# Mutations in an antibody Fv designed against Clostridial hydrophobic W

Target, Clostridial hydrophobic W from Streptomycetaceae: MRKSPTMALAGALLALGSSLVGVGTARAAGSGQSGAGTAQAAANRVVCYEAHVAGIGWESAYSCNGAMAGTTGEGRAVEALRFVTVGMSGLCARAHVSTIGWQPWICVGDNATLEIGTTGQSLPIEAVEFQTQGGSVAANAHLSGYGWQGWVAGGRITVGTTGQNRSIEAIMVTP

Starting Fv, with heavy and light chains each numbered sequentially: VH: EVQLVESGGGLVQPKGSLKLSCAASGFTFSDTEMNWVRQAPGKGLEWVARIRNKPYGYVTYYADSVKDRFTISRDDSQSMLYLQMNNLKTEDTAMYYCVRSNKTYWGQGTSVTVSS VL: DIQMTQSPASLSASVGETVTITCRASGNLLNKVAWFQQKQGKSPQLLVYNANTLDDGVPSRFSGSGSGTQYSLKINSLQPEDFGSYYCQHSTPDGLTFGGGTKLEIK

Backbone model:
């Protein structure tokens, strides 16, 4: 009934494409990082993303394949997200933005930047929908006042909520 | 006004150690990721190490050339960035810059010479 | 590992000319490319980030462009203060990679 403590699976399936995200981290050691077998499975499919975080702005480093973008325990909303994919035939996404509602779907091919949400307006993203051209995508979101909601996977998925005034504070996305 | 002031450079023998410091002011240090970047005399820029800020778990990253010899660290209460350099080699000779990631600012640099 | 090749390595130009410096990579840079100017004896200064965003206070004669594996810095109508070295930089989760640099000298 009570949710288990939400352990970030940030390293459970780290995309290692050409990146060693989290390999040297002592705090996140092993618990959220990719293993050898999972690195093989994700080698050709990559999703990378960065968050525009309230008070911080755009993150200086992007996260890939299950690594966390955004913050937890800080009370800081994600206001915008950028995505780039490789080996996935692109990605479609849209954000539900506080006071605005759902933005239109934006679809881009691999290697192009997909941006959703807003900047400079202090408007949180409350939910994100993803749609793939084939295969699946998985995501998890940390929600204000709630914590990690749990992983959702499929060809069209939604993380976050609408109509509850809950911002997304962090997100993890993996192919 | 943003300032990044490096110190602790100098002349050191091979296999020796040195600790560089960078004093930050003019911005909220704890909100930023920090880097060390070096430039050998007459050469280009080479990234050395990165440390993320507290909201991101203080995760560290290193260039392969310095991995296991150098340690980046920070003290947010004093707005200080550090680079502990061990087992120094002549190829570590460079100007070392303290660099804020977002929005990028470069310090003035501190010179390290590794020579016997 | 992504390899970055910056060209040209050196360039002579006159005040008033337009120059372009190019950074090419062995793999997709995900538009995470910055350009820096370094004057003799000084530390580098940011010009452009995220491929095409001009930093505050940078003259509009500078512009960045590109995507994927190729990025360029263009300087229109060179001024005396524009001579120096220029570097492209790619940012990854693991760290930073710099191009080899371009020395821009007065003709």
């Amino acid at each position: 009934m009570r949710k288990s403590p939400t352990m970030a699976l940030a390293g459970a399936l780290l995309a290692l494409g050409s990146s060693l995200v989290g390999v040297g981290t002592a705090r996140a050691a092993g618990s959220g990082q990719s293993g050898a077998g999972t690195a093989q499975a994700a080698a050709n499919r990559v999703v990378c993303y960065e968050a525009h975080v309230a008070g911080i702005g755009w993150e200086s480093a992007y996260s890939c394949n299950g690594a966390m973008a955004g913050t937890t325990g800080e009370g800081r909303a994600v206001e915008a997200l950028r995505f780039v994919t490789v080996g996935m035939s692109g990605l479609c996404a849209r954000a539900h933005v506080s006071t605005i509602g759902w933005q239109p779907w934006i679809c881009v091919g691999d290697n192009a930047t997909l941006e959703i949400g807003t900047t400079g307006q202090s408007l949180p993203i409350e939910a994100v929908e993803f749609q793939t051209q084939g295969g699946s995508v998985a995501a998890n979101a940390h929600l204000s006042g709630y914590g990690w909601q749990g992983w959702v996977a499929g060809g069209r998925i939604t993380v976050g909520t609408t109509g509850q005034n809950r911002s997304i504070e962090a997100i993890m996305v993996t192919p | 006004e943003v300032q990044l002031v490096e110190s602790g450079g100098g002349l050191v023998q091979p296999k020796g150690s040195l600790k560089l410091s960078c004093a930050a002011s003019g911005f909220t240090f704890s909100d930023t990721e920090m880097n060390w970047v070096r430039q050998a005399p007459g050469k280009g820029l080479e990234w050395v190490a990165r440390i993320r800020n507290k909201p991101y778990g203080y995760v560290t990253y290193y260039a392969d050339s310095v991995k296991d010899r150098f340690t980046i660290s920070r003290d947010d209460s004093q707005s200080m960035l550090y680079l502990q350099m061990n087992n120094l080699k002549t190829e570590d000779t460079a100007m070392y810059y303290c660099v804020r990631s977002n929005k990028t600012y470069w310090g003035q640099g501190t010179s390290v010479t590794v020579s016997s | 590992d992504i390899q970055m090749t910056q060209s040209p390595a050196s360039l002579s130009a006159s005040v008033g000319e337009t120059v372009t410096i190019t950074c090419r990579a062995s793999g997709n840079l995900l538009n995470k490319v910055a350009w820096f100017q370094q004057k003799q004896g000084k530390s580098p200064q940011l010009l452009v980030y995220n491929a095409n965003t001009l930093d505050d206070g940078v003259p509009s004669r500078f512009s960045g462009s590109g995507s994927g594996t190729q990025y360029s810095l263009k300087i229109n109508s060179l001024q005396p203060e524009d001579f120096g070295s220029y570097y492209c930089q790619h940012s990854t989760p693991d760290g930073l990679t710099f191009g080899g640099g371009t020395k821009l000298e007065i003709k």

None of these binders was made or assayed; all structures and binding effects are predictions.

## Heavy P55L

Heavy P55L, in CDR-H2, was predicted to disfavor binding relative to the starting design. Neither antibody could be placed reliably on the target, so there were no contacts to explain the difference. The starting design remained the current lead.

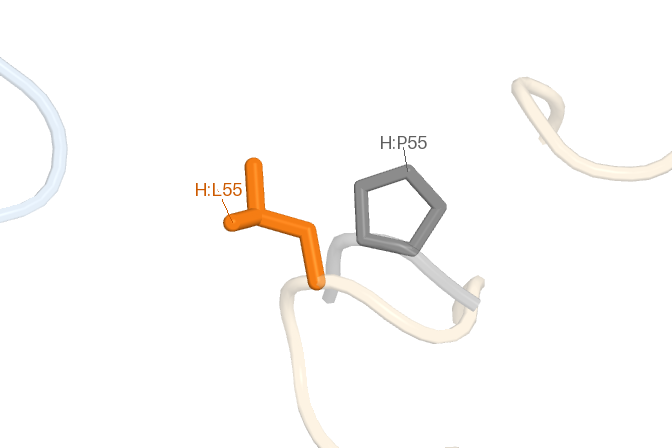
Heavy P55L, with the old binder laid onto the new pose, the old side chain gray and the new one orange; target residues, blue elsewhere, are too distant to appear. These views use one predicted model apiece and draw its polar contacts as dashes; only those that persist from model to model count as bonds in the text.

## Heavy D31N

Benchmarked against the current lead, the heavy D31N variant ranked higher for predicted binding. The antibody now took up a well-defined position, with heavy N31 in CDR-H1 hydrogen bonding to the backbone of target G55. Asparagine is about the size of aspartate, but it is neutral and can donate a hydrogen bond. Either property may have helped on a surface bearing several glutamates. The mutation was carried forward.

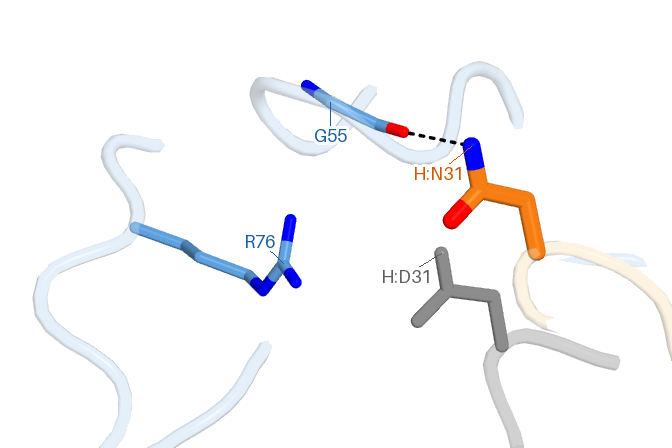
Heavy D31N, shown with target G55 and R76.

## Heavy P55L on the D31N background

Heavy P55L, tried again on the new lead, was expected to weaken the complex. Heavy P55 had rested against target I56 and E74, whereas the leucine variant had no dependable placement. Leucine is also nonpolar, so the loss may reflect its greater reach or the removal of proline's restraint on the loop. Proline was kept.

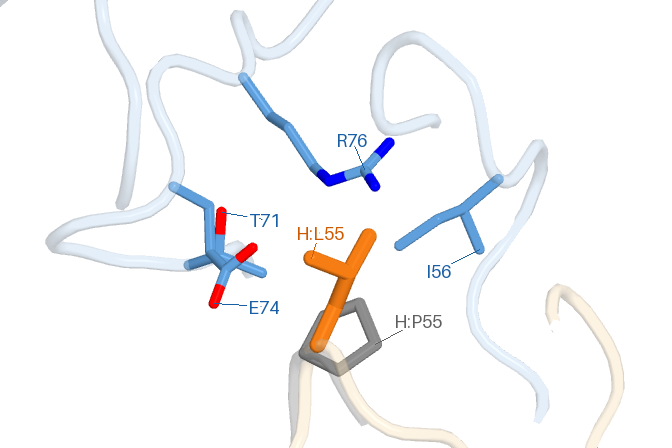
Heavy P55L laid onto the earlier design's pose, with target I56, T71, E74 and R76.

## Heavy Y56I

All told, the heavy Y56I variant was predicted to bind far more weakly than the current lead. Heavy Y56, in CDR-H2, had packed against target I56, E59 and T71 and formed a hydrogen bond to that glutamate. With isoleucine, the binding geometry became uncertain. A branched aliphatic side chain offers neither a flat ring nor a hydroxyl, and probably could not serve this partly polar patch.

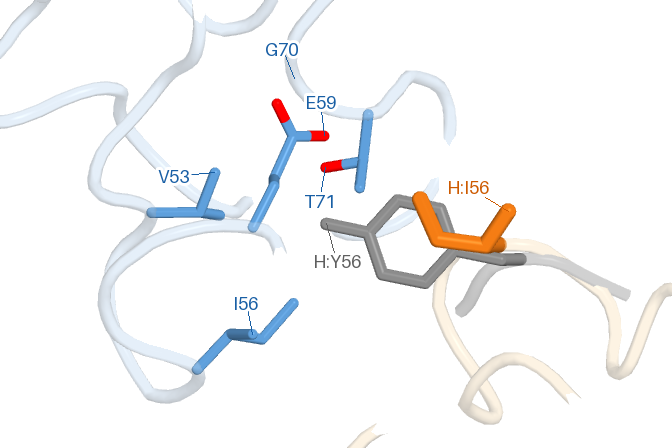
Heavy Y56I, shown with target V53, I56, E59, G70 and T71.

## Heavy R52P

With heavy R52P, the binder was expected to bind much less tightly than the current lead. Heavy R52 had only grazed target A61, yet the variant had no reliable pose. So slight a contact does not explain the loss. Proline removes a backbone NH and restricts backbone angles, so it may have distorted CDR-H2, which also presents heavy P55 and Y56.

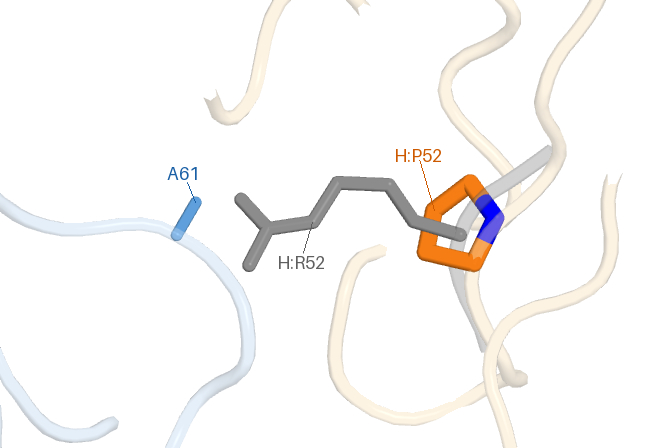
Heavy R52P laid onto the earlier design's pose, with target A61.

## Light K32D

Light K32D, in CDR-L1, was predicted to strongly disfavor binding. In the current lead, light K32 formed a salt bridge with target E50, although it also lay near the positive charge of target R82. The aspartate variant could not be positioned with confidence. Reversing the charge presumably turned attraction to target E50 into repulsion, which any pull toward R82 failed to offset.

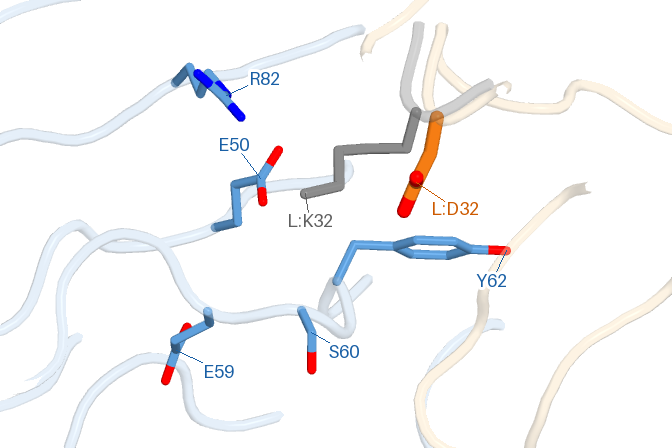
Light K32D laid onto the earlier design's pose, with target E50, E59, S60, Y62 and R82.

## Heavy P55D

Set against the current lead, the heavy P55D variant ranked far lower for predicted binding. Proline's packing against target I56 and E74 gave way to an ill-defined complex. Besides freeing the loop backbone, aspartate would put a negative charge beside a hydrophobic side chain and a glutamate, a likely mismatch with both.

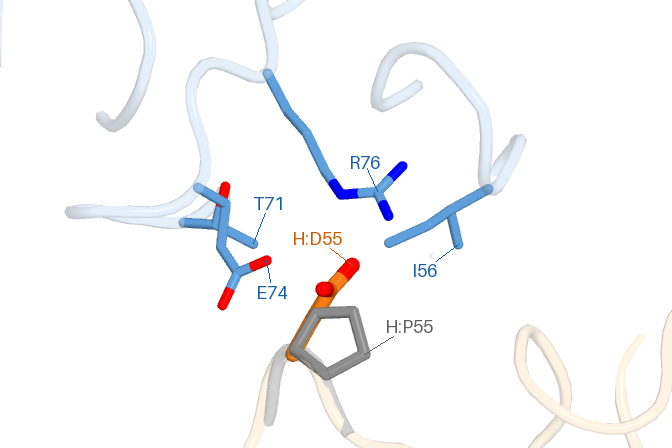
Heavy P55D laid onto the earlier design's pose, with target I56, T71, E74 and R76.

## Heavy Y56Q

Heavy Y56Q was expected to weaken the complex greatly relative to the current lead. In principle glutamine could replace tyrosine's hydrogen bond to target E59, but no trustworthy pose emerged. This suggested that a donor alone was insufficient, and that the ring's packing against target I56 and T71 also mattered.

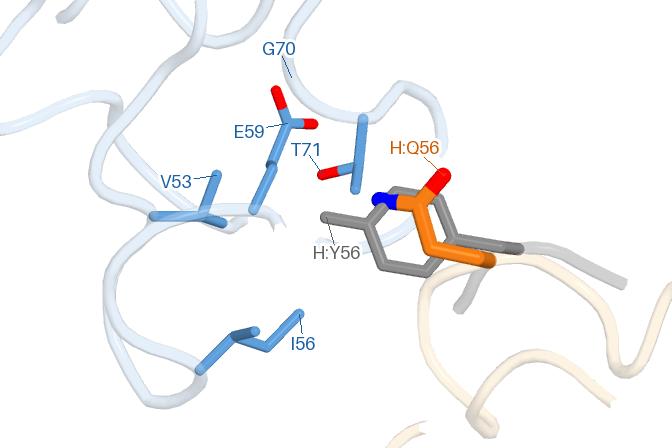
Heavy Y56Q laid onto the earlier design's pose, with target V53, I56, E59, G70 and T71.

## Light K32E

Overall, the light K32E variant was computed to bind more weakly than the current lead. It gave up the salt bridge to target E50 and had no settled placement. The drop was less severe than with aspartate, perhaps because the longer glutamate can turn its charge away, but both results argued against an acid here.

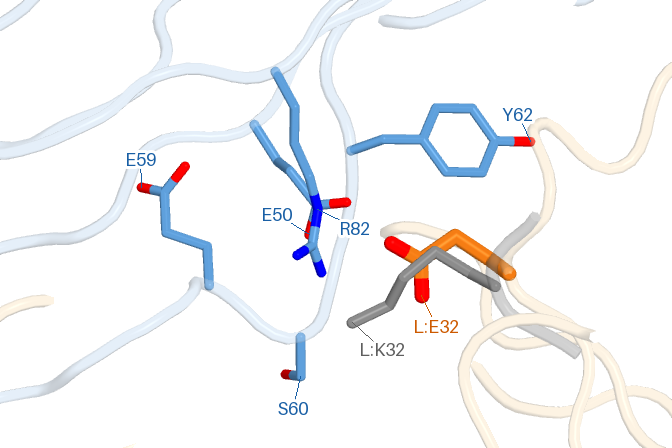
Light K32E laid onto the earlier design's pose, with target E50, E59, S60, Y62 and R82.

## Heavy Y56S

With heavy Y56S, the antibody was expected to bind far less tightly than the current lead, and its position on the target became unclear. Serine retains a hydroxyl but holds it close to the backbone. It probably could neither reach target E59 nor cover I56 and T71 as tyrosine had.

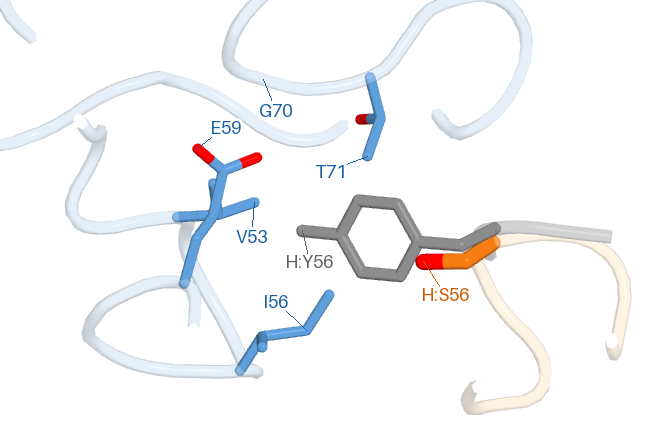
Heavy Y56S laid onto the earlier design's pose, with target V53, I56, E59, G70 and T71.

## Heavy Y56G

Heavy Y56G was predicted to disfavor binding by a wide margin. Glycine removed the entire side chain that had met target I56, E59 and T71, and no clear binding mode remained. Added loop flexibility may have contributed, although loss of the phenolic ring was common to every substitution here. The current lead kept its tyrosine.

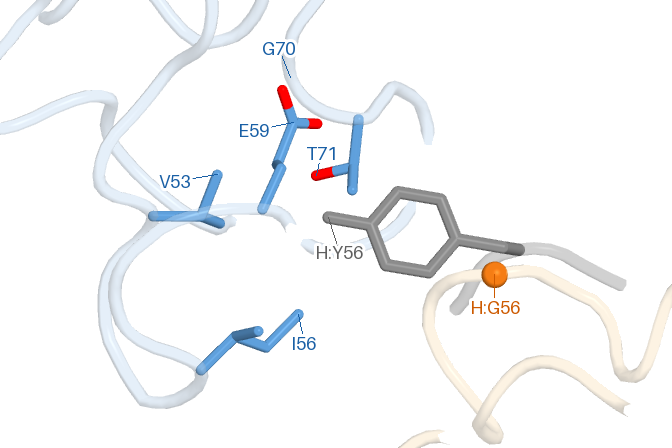
Heavy Y56G laid onto the earlier design's pose, with target V53, I56, E59, G70 and T71.

## Light P93F

Compared with the current lead, the light P93F variant ranked lower for predicted binding. Light P93, in CDR-L3, had lain against target Y62, and proline often packs well on aromatic rings. The phenylalanine variant's pose was doubtful. The larger ring may have fitted poorly, or the loop may have depended on proline for its shape.

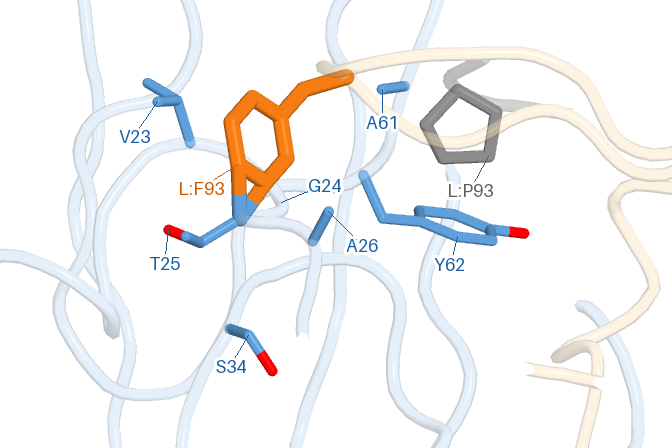
Light P93F, shown with target V23, G24, T25, A26, S34, A61 and Y62.

## Heavy P55W

Heavy P55W was expected to leave the complex much weaker than that of the current lead. No reliable arrangement replaced proline's contacts with target I56 and E74. Taken with leucine and aspartate, the bulky tryptophan suggested that this position depended on a compact, constrained residue, and that extra hydrophobic surface was no substitute.

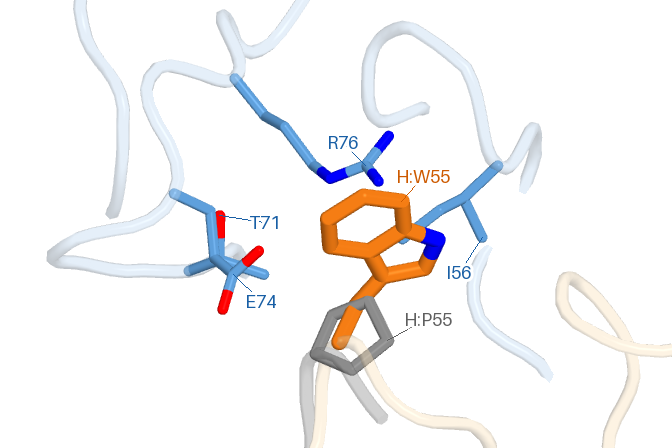
Heavy P55W laid onto the earlier design's pose, with target I56, T71, E74 and R76.

## Heavy N102P

All told, the heavy N102P variant was predicted to bind more weakly than the current lead. Heavy N102, in CDR-H3, had made only glancing contact with target I56 and W58, and the variant could not be placed securely. Those contacts explain little; proline may have reshaped the short loop or removed a useful polar group.

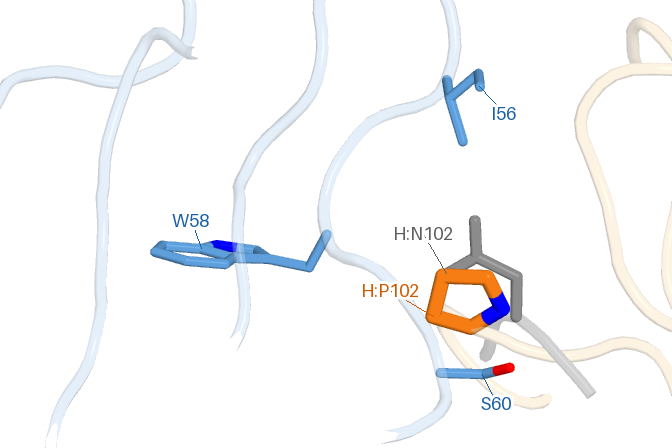
Heavy N102P, shown with target I56, W58 and S60.

## Light N31W

With light N31W, the binder was expected to bind less tightly. Light N31, in CDR-L1, had hydrogen bonded to target T113, while tryptophan left the pose unresolved. The large indole probably could not reproduce the small amide's bonding geometry. The current lead still carried heavy D31N alone.

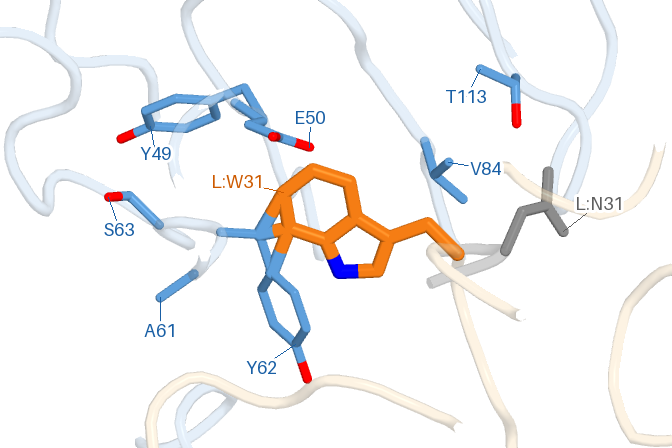
Light N31W, shown with target residues including E50, Y62, V84 and T113.

## Heavy R50Y

Heavy R50Y, in CDR-H2, was predicted to strongly favor binding relative to the current lead. The arginine had only brushed target A61, and the tyrosine made similarly slight contact with target S60. The antibody shifted, losing the packing of light N28 against target V86 and of light H90 against target Y62.

These contacts do not account for so large a gain. One possibility is that exchanging a flexible, charged side chain for a neutral aromatic one let the surrounding loops sit better on the target. The mutation joined heavy D31N in the current lead.

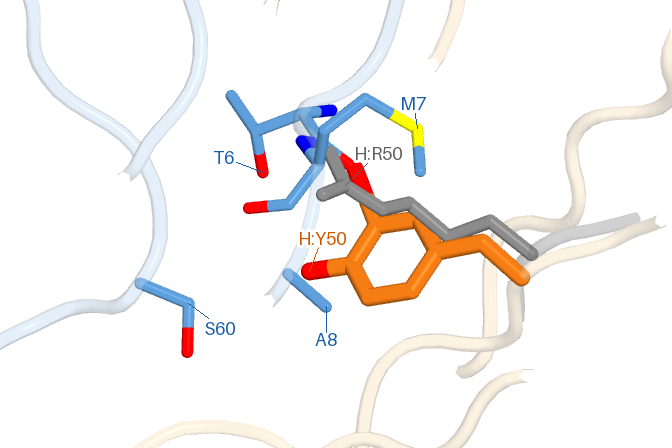
Heavy R50Y, with the old binder laid onto the new pose and target T6, M7, A8 and S60 drawn.

## Light L96W

Benchmarked against the current lead, the light L96W variant ranked higher for predicted binding. Neither leucine nor tryptophan at this CDR-L3 position made consistent contact with the target, so direct contacts did not explain the gain, though the pose shifted again. This position usually lies where the heavy and light domains meet, and a larger ring may have braced the loops or adjusted the domains' pairing. The mutation was kept.

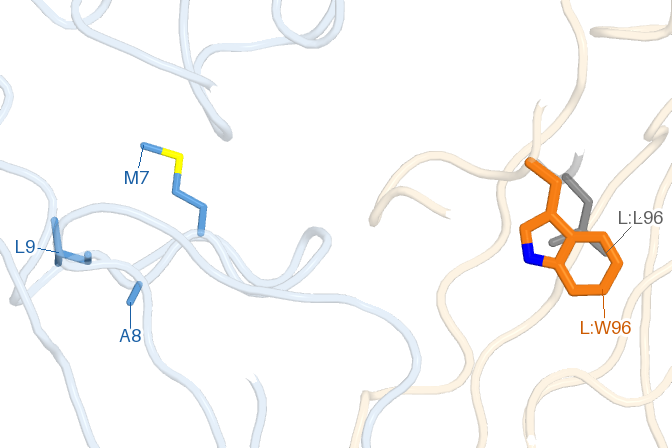
Light L96W, shown with target M7, A8 and L9.

## Heavy D31N + heavy R50Y + light L96W

The best design combined these three mutations. It ranked far above the starting design for predicted binding, and its interface was modelled with confidence.

Final Fv: VH: EVQLVESGGGLVQPKGSLKLSCAASGFTFSNTEMNWVRQAPGKGLEWVAYIRNKPYGYVTYYADSVKDRFTISRDDSQSMLYLQMNNLKTEDTAMYYCVRSNKTYWGQGTSVTVSS VL: DIQMTQSPASLSASVGETVTITCRASGNLLNKVAWFQQKQGKSPQLLVYNANTLDDGVPSRFSGSGSGTQYSLKINSLQPEDFGSYYCQHSTPDGWTFGGGTKLEIK

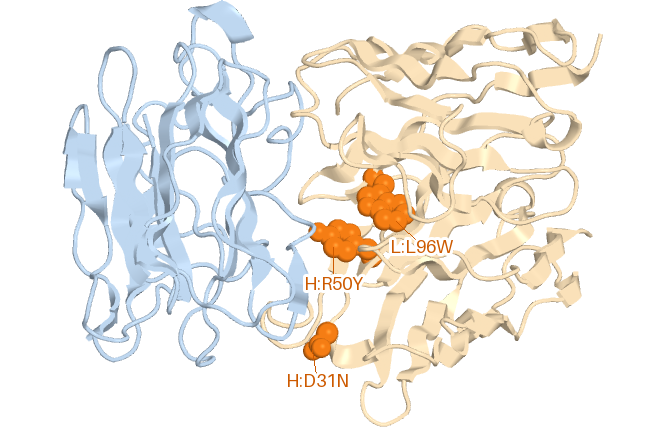
The whole final complex, with the target pale blue, the binder pale orange and the side chains that differ from the start as orange spheres.

## What the predictions favored against this target

On the heavy chain, the predictions favored tyrosine at position 56, where it could both pack against target I56, E59 and T71 and hydrogen bond to E59. Next to it, they favored a compact proline at heavy 55, against target I56 and E74. Heavy 31 did better as a neutral amide than as an acid, and in the final model it bonded to the backbone of target G55 and packed against I56. Heavy N102 bonded to the backbone of target W58, and heavy E33, which was never varied, to target S60.

On the light chain, they favored lysine over either acid at position 32, where it formed a salt bridge with target E50 and lay against Y62 despite the nearby R82. They preferred asparagine to tryptophan at light 31, bonding to target T113 and the backbone of N111, and proline to phenylalanine at light 93, against target A61 and Y62. The other contacts came from positions that were not varied: light N28 bonded to target N111, light L30 packed against target C48, Y62 and V84, and light T92 also met target Y62.

The predictions argued against replacing heavy Y56 or either contacting proline, placing an acid opposite target E50, and introducing proline at heavy 52 or 102. Aromatic substitutions fared poorly where they displaced an established contact, at heavy 55, light 31 and light 93. They were favored at heavy 50 and light 96, where the original side chains had little or no contact with the target and the benefit was probably indirect.